# Fitting a nanobody to the ANTAR domain-containing protein of Xanthomonas arboricola

A surface that mixes charged and nonpolar groups poses a chemical problem: a binder must cover the nonpolar parts without stranding charges or backbone groups that water would otherwise satisfy. This site, built from helices and a short loop, is such a surface, and the binder is a 113-residue nanobody.

Target sequence: MRVLLVNDTEKPIGELRQALTCAGYAAVGAGVAAYVVDGLALARLAPIVQVALARFAQESNMRKRLDDVQQALQDRKLSDRAKGLLMEKRGLSEADAYAALRQQAMKQGVKLAEVARRIVAMAELLG

Starting nanobody: QVQLQESGGGLVQPGGSLRLSCAASGTIFGLRQMGWYRQAPGKERELVASIFDDGGTGYAESVEGRFTISRDNVKNTLYLQMNSLKPEDTAMYYCRDMDTQSWGQGTQVTVSS

The two are predicted to dock like this:
């Protein structure tokens, strides 16, 4: 029985995942960094696969957390830009600009950053 | 994945009060915009209250002054205090994480004499 772990930057990941499943292992997700050489004894394969899965899970979790923080930062930048546009173009105080954004978010039923994104996009179109 | 579980619904007389709770897991709760929606039979879900990432709140005109949204970041729990309830407030109430667009299962609120 063979176990093959491949970096999933290539197209045929489905066949590899199916082969691992048929061999009694869980399907391997994107970013697998472990490598198994044909001819390894079966008794040694499980620890190698477990280490590879642990490394993948750790890396994936760290990437997810980074993505979450980057998204929150982008949302805050959009909200600050929209606030600044309302203060400049409509003469609103900072508090009134935030209140206007909240009111619009409530009316549209969406998050504030989405309202901000729409305002910034419109301002860029109007030049 | 964010898991959301609402509770606190029930039958109440007009003018009465209820406090809804929404327990959340798997999220950085205090950094997210959270909201309460409601859906009456045959109608679309509507946003009735939201708490924003800066701590500010917003309400639909139909509930302003009667409903209060709050949250406890230690317990990861969102609340909706509903006072002076009217028959028009009868609906299934849903908690939502606005960043992941996750929904709870809903809790029924019925205002009837």
């Amino acid at each position: 029985m063979r176990v093959l772990l491949v970096n999933d930057t290539e197209k045929p990941i489905g066949e590899l995942r199916q082969a691992l499943t048929c061999a009694g292992y869980a399907a391997v997700g994107a970013g697998v960094a472990a490598y198994v050489v044909d001819g390894l004894a079966l008794a040694r394969l499980a620890p190698i696969v477990q280490v590879a899965l642990a490394r993948f899970a750790q890396e994936s979790n760290m990437r997810k957390r980074l993505d979450d923080v980057q998204q929150a930062l982008q949302d805050r930048k959009l909200s600050d830009r929209a606030k600044g546009l309302l203060m400049e173009k409509r003469g609103l105080s900072e508090a009134d600009a935030y209140a206007a954004l909240r009111q619009q978010a409530m009316k549209q039923g969406v998050k504030l950053a989405e309202v901000a994104r729409r305002i910034v996009a419109m301002a860029e179109l109007l030049g | 994945q964010v898991q959301l579980q609402e509770s606190g619904g029930g039958l109440v007389q007009p003018g009465g009060s209820l406090r809804l709770s929404c327990a959340a897991s798997g999220t950085i709760f205090g950094l997210r915009q959270m909201g309460w929606y409601r859906q009456a039979p045959g109608k679309e879900r509507e946003l009735v209250a939201s708490i924003f990432d800066d701590g500010g709140t917003g309400y639909a005109e139909s509930v302003e002054g009667r409903f209060t949204i709050s949250r406890d970041n230690v317990k990861n729990t969102l609340y909706l205090q509903m006072n002076s309830l009217k028959p028009e407030d009868t609906a299934m109430y849903y908690c939502r994480d606005m960043d992941t667009q996750s929904w709870g299962q809903g809790t029924q609120v019925t205002v009837s004499s």

All structures and outcomes here are computed, with no laboratory measurement behind them. Numbering is sequential along each chain and follows no antibody scheme. Mutations are always in the binder, and each step is compared with the working design, the best so far.

## Step 1: S50W and F52V

After S50W and F52V in CDR2, predicted affinity is far lower. S50 only grazes target M106, while F52 rests against target R102, A105 and L112. The variant cannot be placed reliably, so crowding by tryptophan and loss of the ring remain possible explanations only.

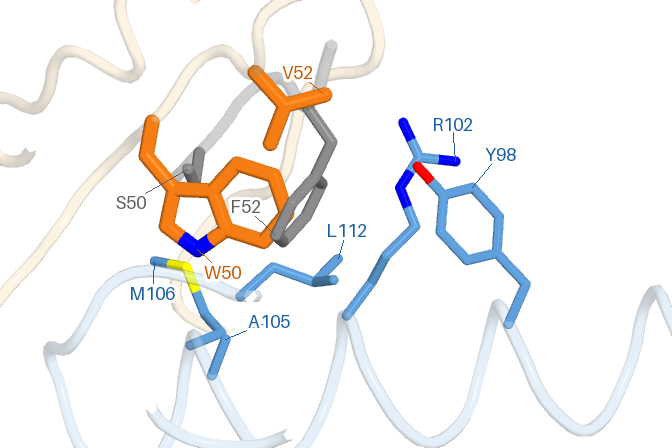
F52V and S50W near target R102, A105, M106 and L112, with old side chains gray, new ones orange and target residues blue. Each close-up shows one of several predicted models, with close polar atoms joined by dashes; a bond that most other predictions lack is treated as absent in the text.

## Step 2: D54E and G56A

For D54E and G56A in CDR2, the prediction is better binding. The longer acid moves its salt bridge from target R102 to target R76, while alanine packs on R102, which glycine hardly reaches. Added reach and added packing could each help. Both enter the working design.

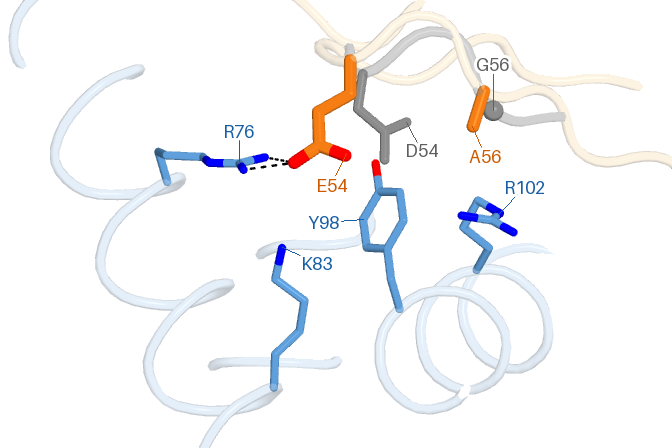
D54E and G56A beside target R76 and R102.

## Step 3: T57S and M98I

T57S in CDR2 with M98I in CDR3 is modelled as destabilizing for binding. Position 57 has no steady contact either way. Methionine covers target V110 and K111, but branched isoleucine keeps only K111, and binder D99 loses its salt bridge to that lysine. This poorer fit to the target loop plausibly explains the decline.

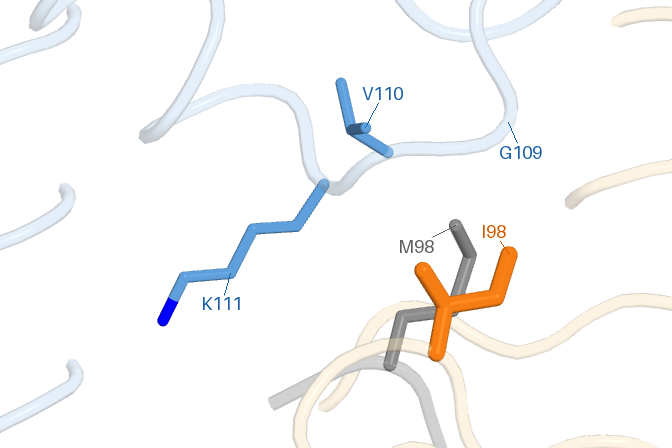
M98I beside target G109, V110 and K111.

## Step 4: I28T and M98F

Placed in the working design, I28T in CDR1 and M98F leave predicted binding about where it was. Isoleucine skims target R65, whereas threonine packs on and hydrogen-bonds to target D68. Phenylalanine preserves the contacts with target V110 and K111. The new bonds bring no evident net gain, and neither mutation is kept.

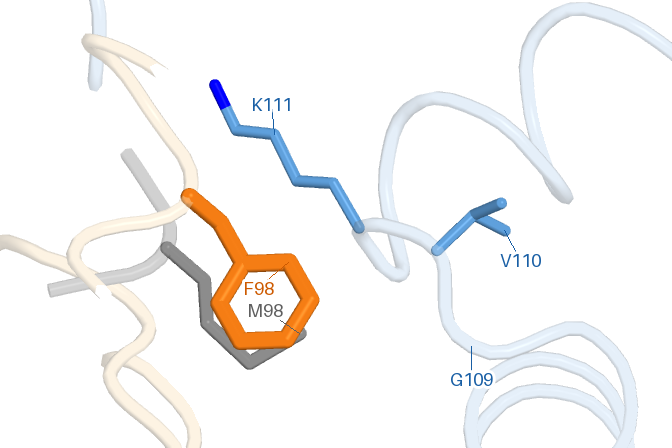
M98F beside target G109, V110 and K111.

## Step 5: E54L and M98H

With E54L and M98H, the modelled interaction is undermined. Leucine cannot form the salt bridge to target R76, and the more polar histidine only brushes target G109, V110 and K111. New contacts from binder T27 and Q33 apparently fail to offset these losses.

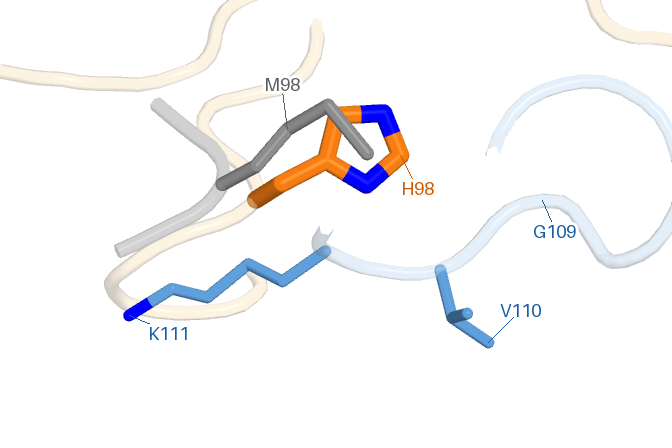
M98H beside target G109, V110 and K111.

## Step 6: G58D and Y59I

The CDR2 variant G58D with Y59I is expected to bind less tightly. Aspartate packs on target R102 and M106, which glycine barely approaches, and forms a salt bridge with the arginine. Position 59 stays marginal, and binder A56 loses its packing on R102. The contacts do not clearly explain the decline, though shielding an acid from water may be costly.

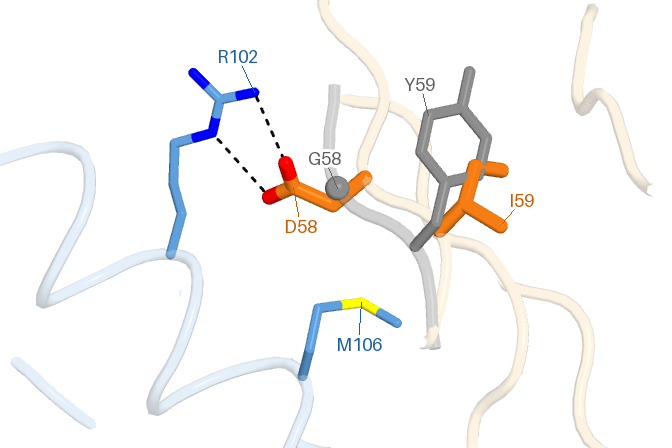
G58D and Y59I beside target R102 and M106.

## Step 7: G58M and M98D

After G58M and M98D, predicted affinity falls sharply, and no dependable pose emerges. Methionine adds bulk near target M106, while aspartate puts a charge where a nonpolar chain lay against target V110 and K111. Either could be responsible.

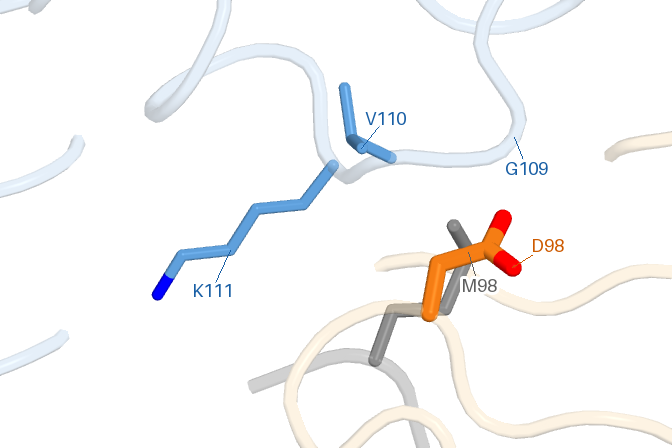
M98D beside target G109, V110 and K111.

## Step 8: R32H and M98F

For R32H in CDR1 with M98F, the computed call is better binding. Histidine gives up the salt bridge to target D68, and phenylalanine now packs on target V110 alone. Binder Q33 gains a hydrogen bond to the V110 backbone, and binder D99 packs on target K111, suggesting a closer fit to the loop. M98F brought no gain alongside I28T, so R32H may matter, but it is not isolated. Both join the working design.

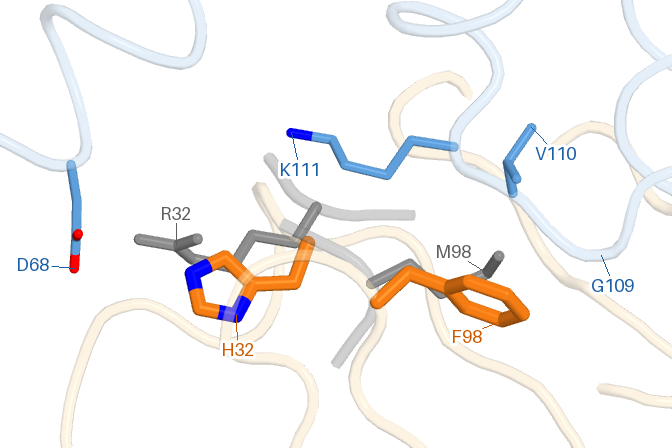
M98F and R32H with target D68, V110 and K111.

## Step 9: L31F and Q33M

L31F with Q33M in CDR1 is predicted to be strongly destabilizing for binding, and the variant has no trustworthy pose. L31 packs on target V69 and A72, where a ring may not fit. Q33 lies against target K111 and hydrogen-bonds to the backbone of target V110 and L112, a job methionine cannot take over.

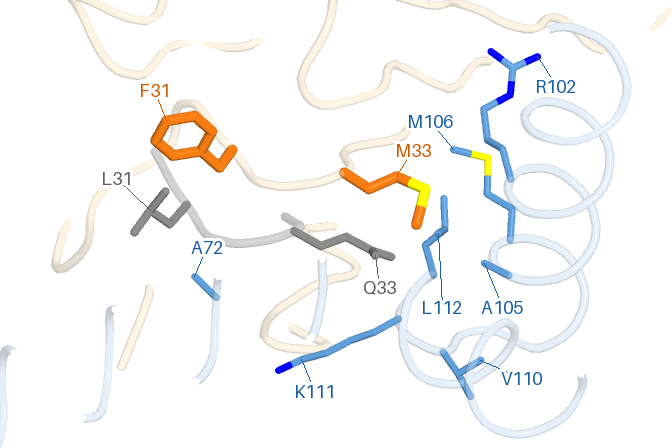
Q33M and L31F with target A72, V110, K111 and L112.

## Step 10: T27H and F52V

T27H in CDR1 and F52V shift predicted binding unfavorably. Position 27 loses only glancing contact with target K64 and D68. Valine keeps target L112 but gives up R102 and A105, and binder A56 moves from target R102 to Y98. A side chain too short to span the patch is the likelier cause.

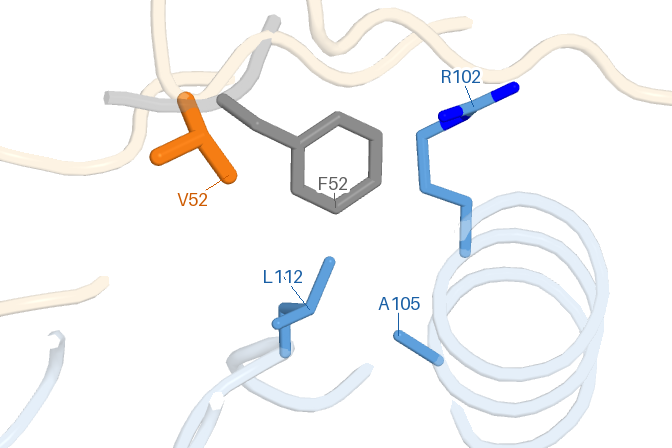
F52V beside target R102, A105 and L112.

## Step 11: I28Q and Q33I

With I28Q and Q33I, the modelled interaction is severely weakened and its geometry uncertain. The pair replaces an isoleucine packed on target R65 and removes the amide bonded to the backbone of target V110 and L112. As in step 9, a nonpolar residue at 33 may leave that backbone unsatisfied.

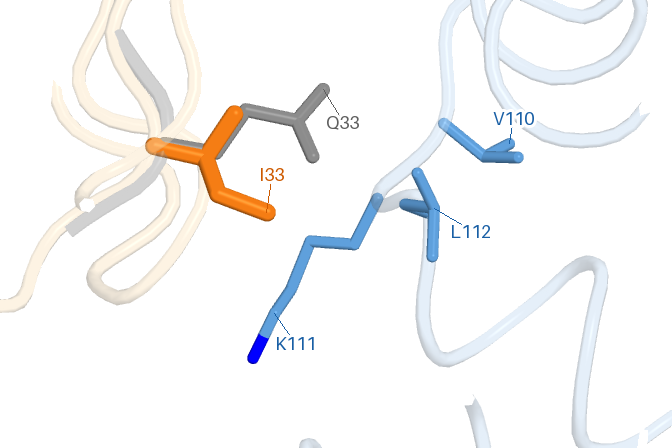
Q33I laid onto the earlier design's pose, beside target V110, K111 and L112.

## Step 12: L31R and D99Y

The variant with L31R and D99Y, the latter in CDR3, is expected to bind less tightly. Arginine abandons leucine's packing on target V69 and A72. Tyrosine reaches target Q71 and the D68 backbone and removes a like charge near target D75, but forfeits the salt bridge to target K111. Binder I28 also leaves target R65. The losses seem to outweigh the gains.

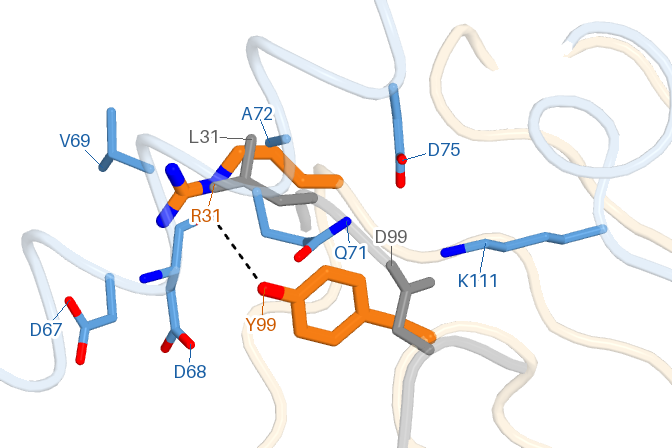
D99Y and L31R with target D68, V69, Q71, A72, D75 and K111.

## Step 13: I28T and A56G

After I28T and A56G, predicted affinity is higher, and both are carried forward. Threonine retains the packing on target R65 and adds packing and a hydrogen bond to target D68. Glycine gives up most contact with target R102, while binder F52 gains target M106. The alanine from step 2 is therefore dispensable here. I28T brought no net gain in step 4, so its value may depend on its companions.

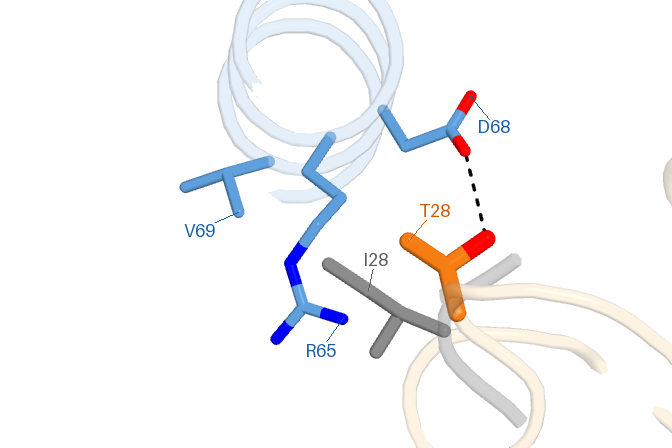
I28T beside target R65, D68 and V69.

## Step 14: T28N and R96H

For T28N with R96H in CDR3, the prediction is essentially no difference, and the working design stands. Asparagine loses target R65 but keeps the packing and hydrogen bond to target D68, which may be the more useful contacts. Position 96 loses only a slight touch on target G109.

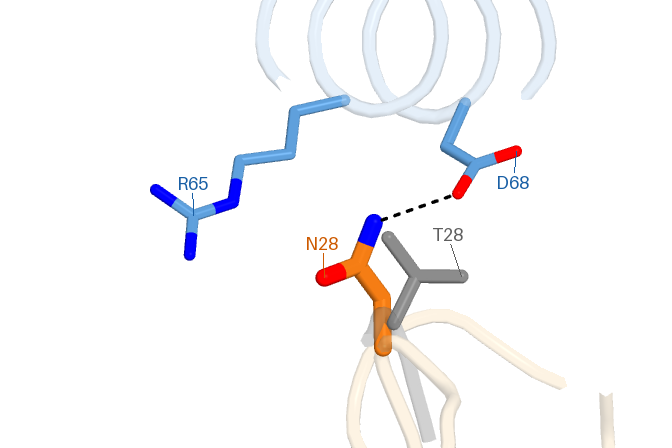
T28N beside target R65 and D68.

## Step 15: S50L and F52Y

S50L with F52Y is modelled as strongly destabilizing for binding. Leucine packs on target M106, which serine only grazes. Tyrosine hydrogen-bonds to the backbone of target R102 and retains the ring's other contacts except M106. These changes hardly explain so large a drop, though extra bulk may strain the fit.

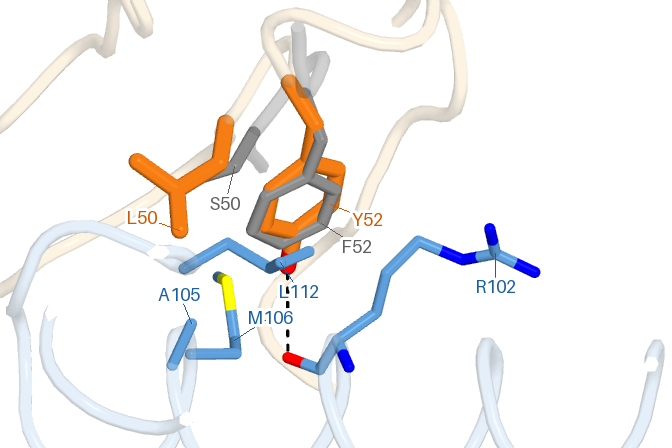
F52Y and S50L beside target R102, A105, M106 and L112.

## Step 16: T28P and Q33H

T28P and Q33H move predicted binding in the unfavorable direction. Proline, which cannot donate a hydrogen bond, loses target R65 and nearly all contact with target D68. Histidine still packs on target K111 but makes neither of glutamine's backbone bonds, suggesting that position 33 needs the right geometry as well as polarity.

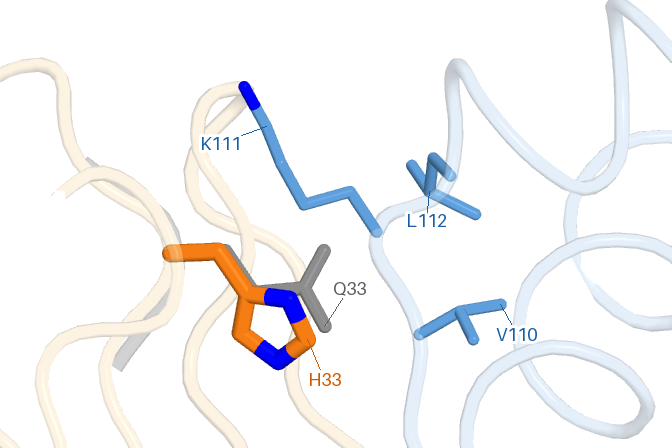
Q33H beside target V110, K111 and L112.

## Step 17: F29I and G58A

With F29I in CDR1 and G58A, the modelled interaction is about as strong as before, and neither is adopted. Position 29 stays clear of the target. Alanine adds packing on target R102 and M106, and binder R96 bonds to the target G109 backbone. However, binder T28 loses its hydrogen bond and binder F52 loses M106, so the changes may cancel.

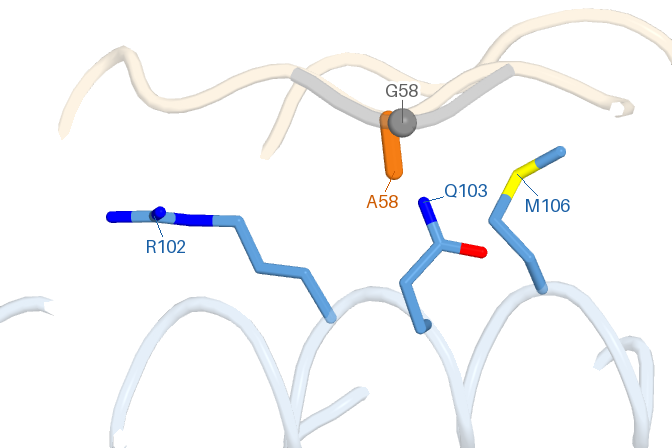
G58A beside target R102, Q103 and M106.

## Step 18: T28H and R96A

The T28H and R96A variant is expected to bind less tightly. Histidine still packs on target R65 and D68 but lacks the hydrogen bond, and alanine loses a faint contact with target G109. Step 17 tolerates losing that bond amid other gains; here nothing appears to compensate. R96A may also contribute.

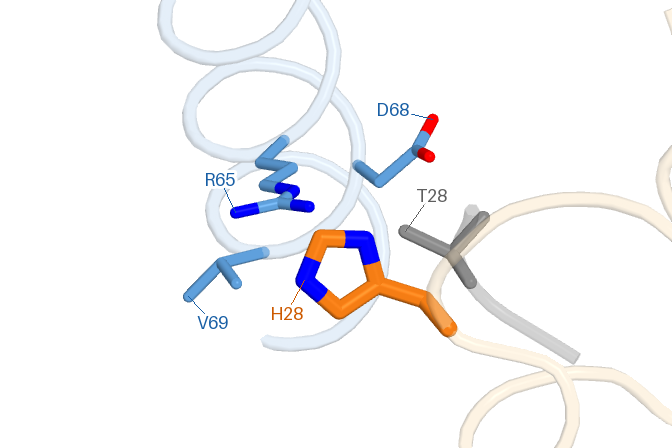
T28H beside target R65, D68 and V69.

## Step 19: F52Y and G58P

After F52Y and G58P, predicted affinity is far lower. Tyrosine again bonds to the target R102 backbone, but loses target A105 and M106. Proline packs on M106 more than glycine does, yet may distort CDR2. Both tyrosine variants fare very poorly, which casts suspicion on the hydroxyl without isolating it.

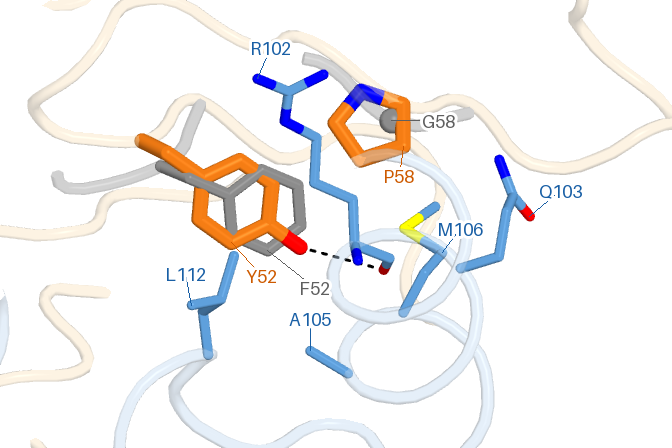
F52Y and G58P beside target R102, A105, M106 and L112.

## What this target wants from a binder

The best design comes from step 13 and differs from the start by I28T, R32H, D54E and M98F. It is predicted to bind far better than the start, with moderate confidence in the modelled interface.

Final nanobody: QVQLQESGGGLVQPGGSLRLSCAASGTTFGLHQMGWYRQAPGKERELVASIFDEGGTGYAESVEGRFTISRDNVKNTLYLQMNSLKPEDTAMYYCRDFDTQSWGQGTQVTVSS

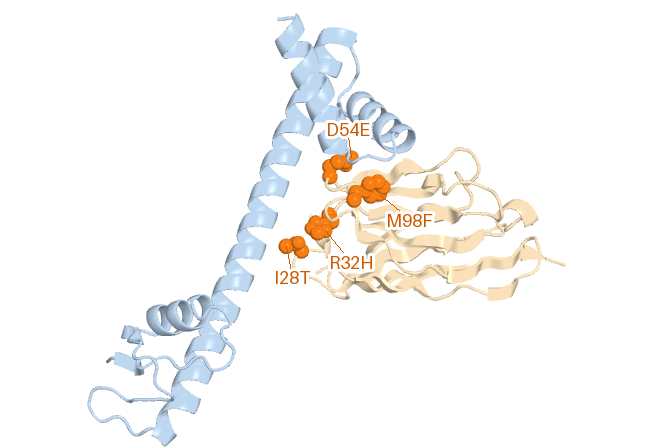
The final complex, with the target pale blue, the binder pale orange and side chains that differ from the start as orange spheres.

Because mutations come in pairs, preferences at single positions are inferences. The predictions favor phenylalanine at binder position 52, spanning target R102, A105, M106 and L112, with framework L47 also on M106. At the target loop they favor glutamine at 33 for the V110 and L112 backbone, an unbranched or aromatic nonpolar residue at 98 for V110, and aspartate at 99 for K111.

They also favor leucine at 31 against target V69 and A72, and a small hydrogen-bonding residue at 28, threonine or asparagine, facing target D68. Glutamate suits position 54, which in the final model pairs with target R102 again and packs on L112. Histidine serves at 32 without a salt bridge.

The predictions argue against replacing Q33 or F52, placing polar residues at 98, enlarging position 50, or going beyond alanine at 58. An added salt bridge or hydrogen bond is no guarantee of better predicted binding when it disturbs the surrounding fit.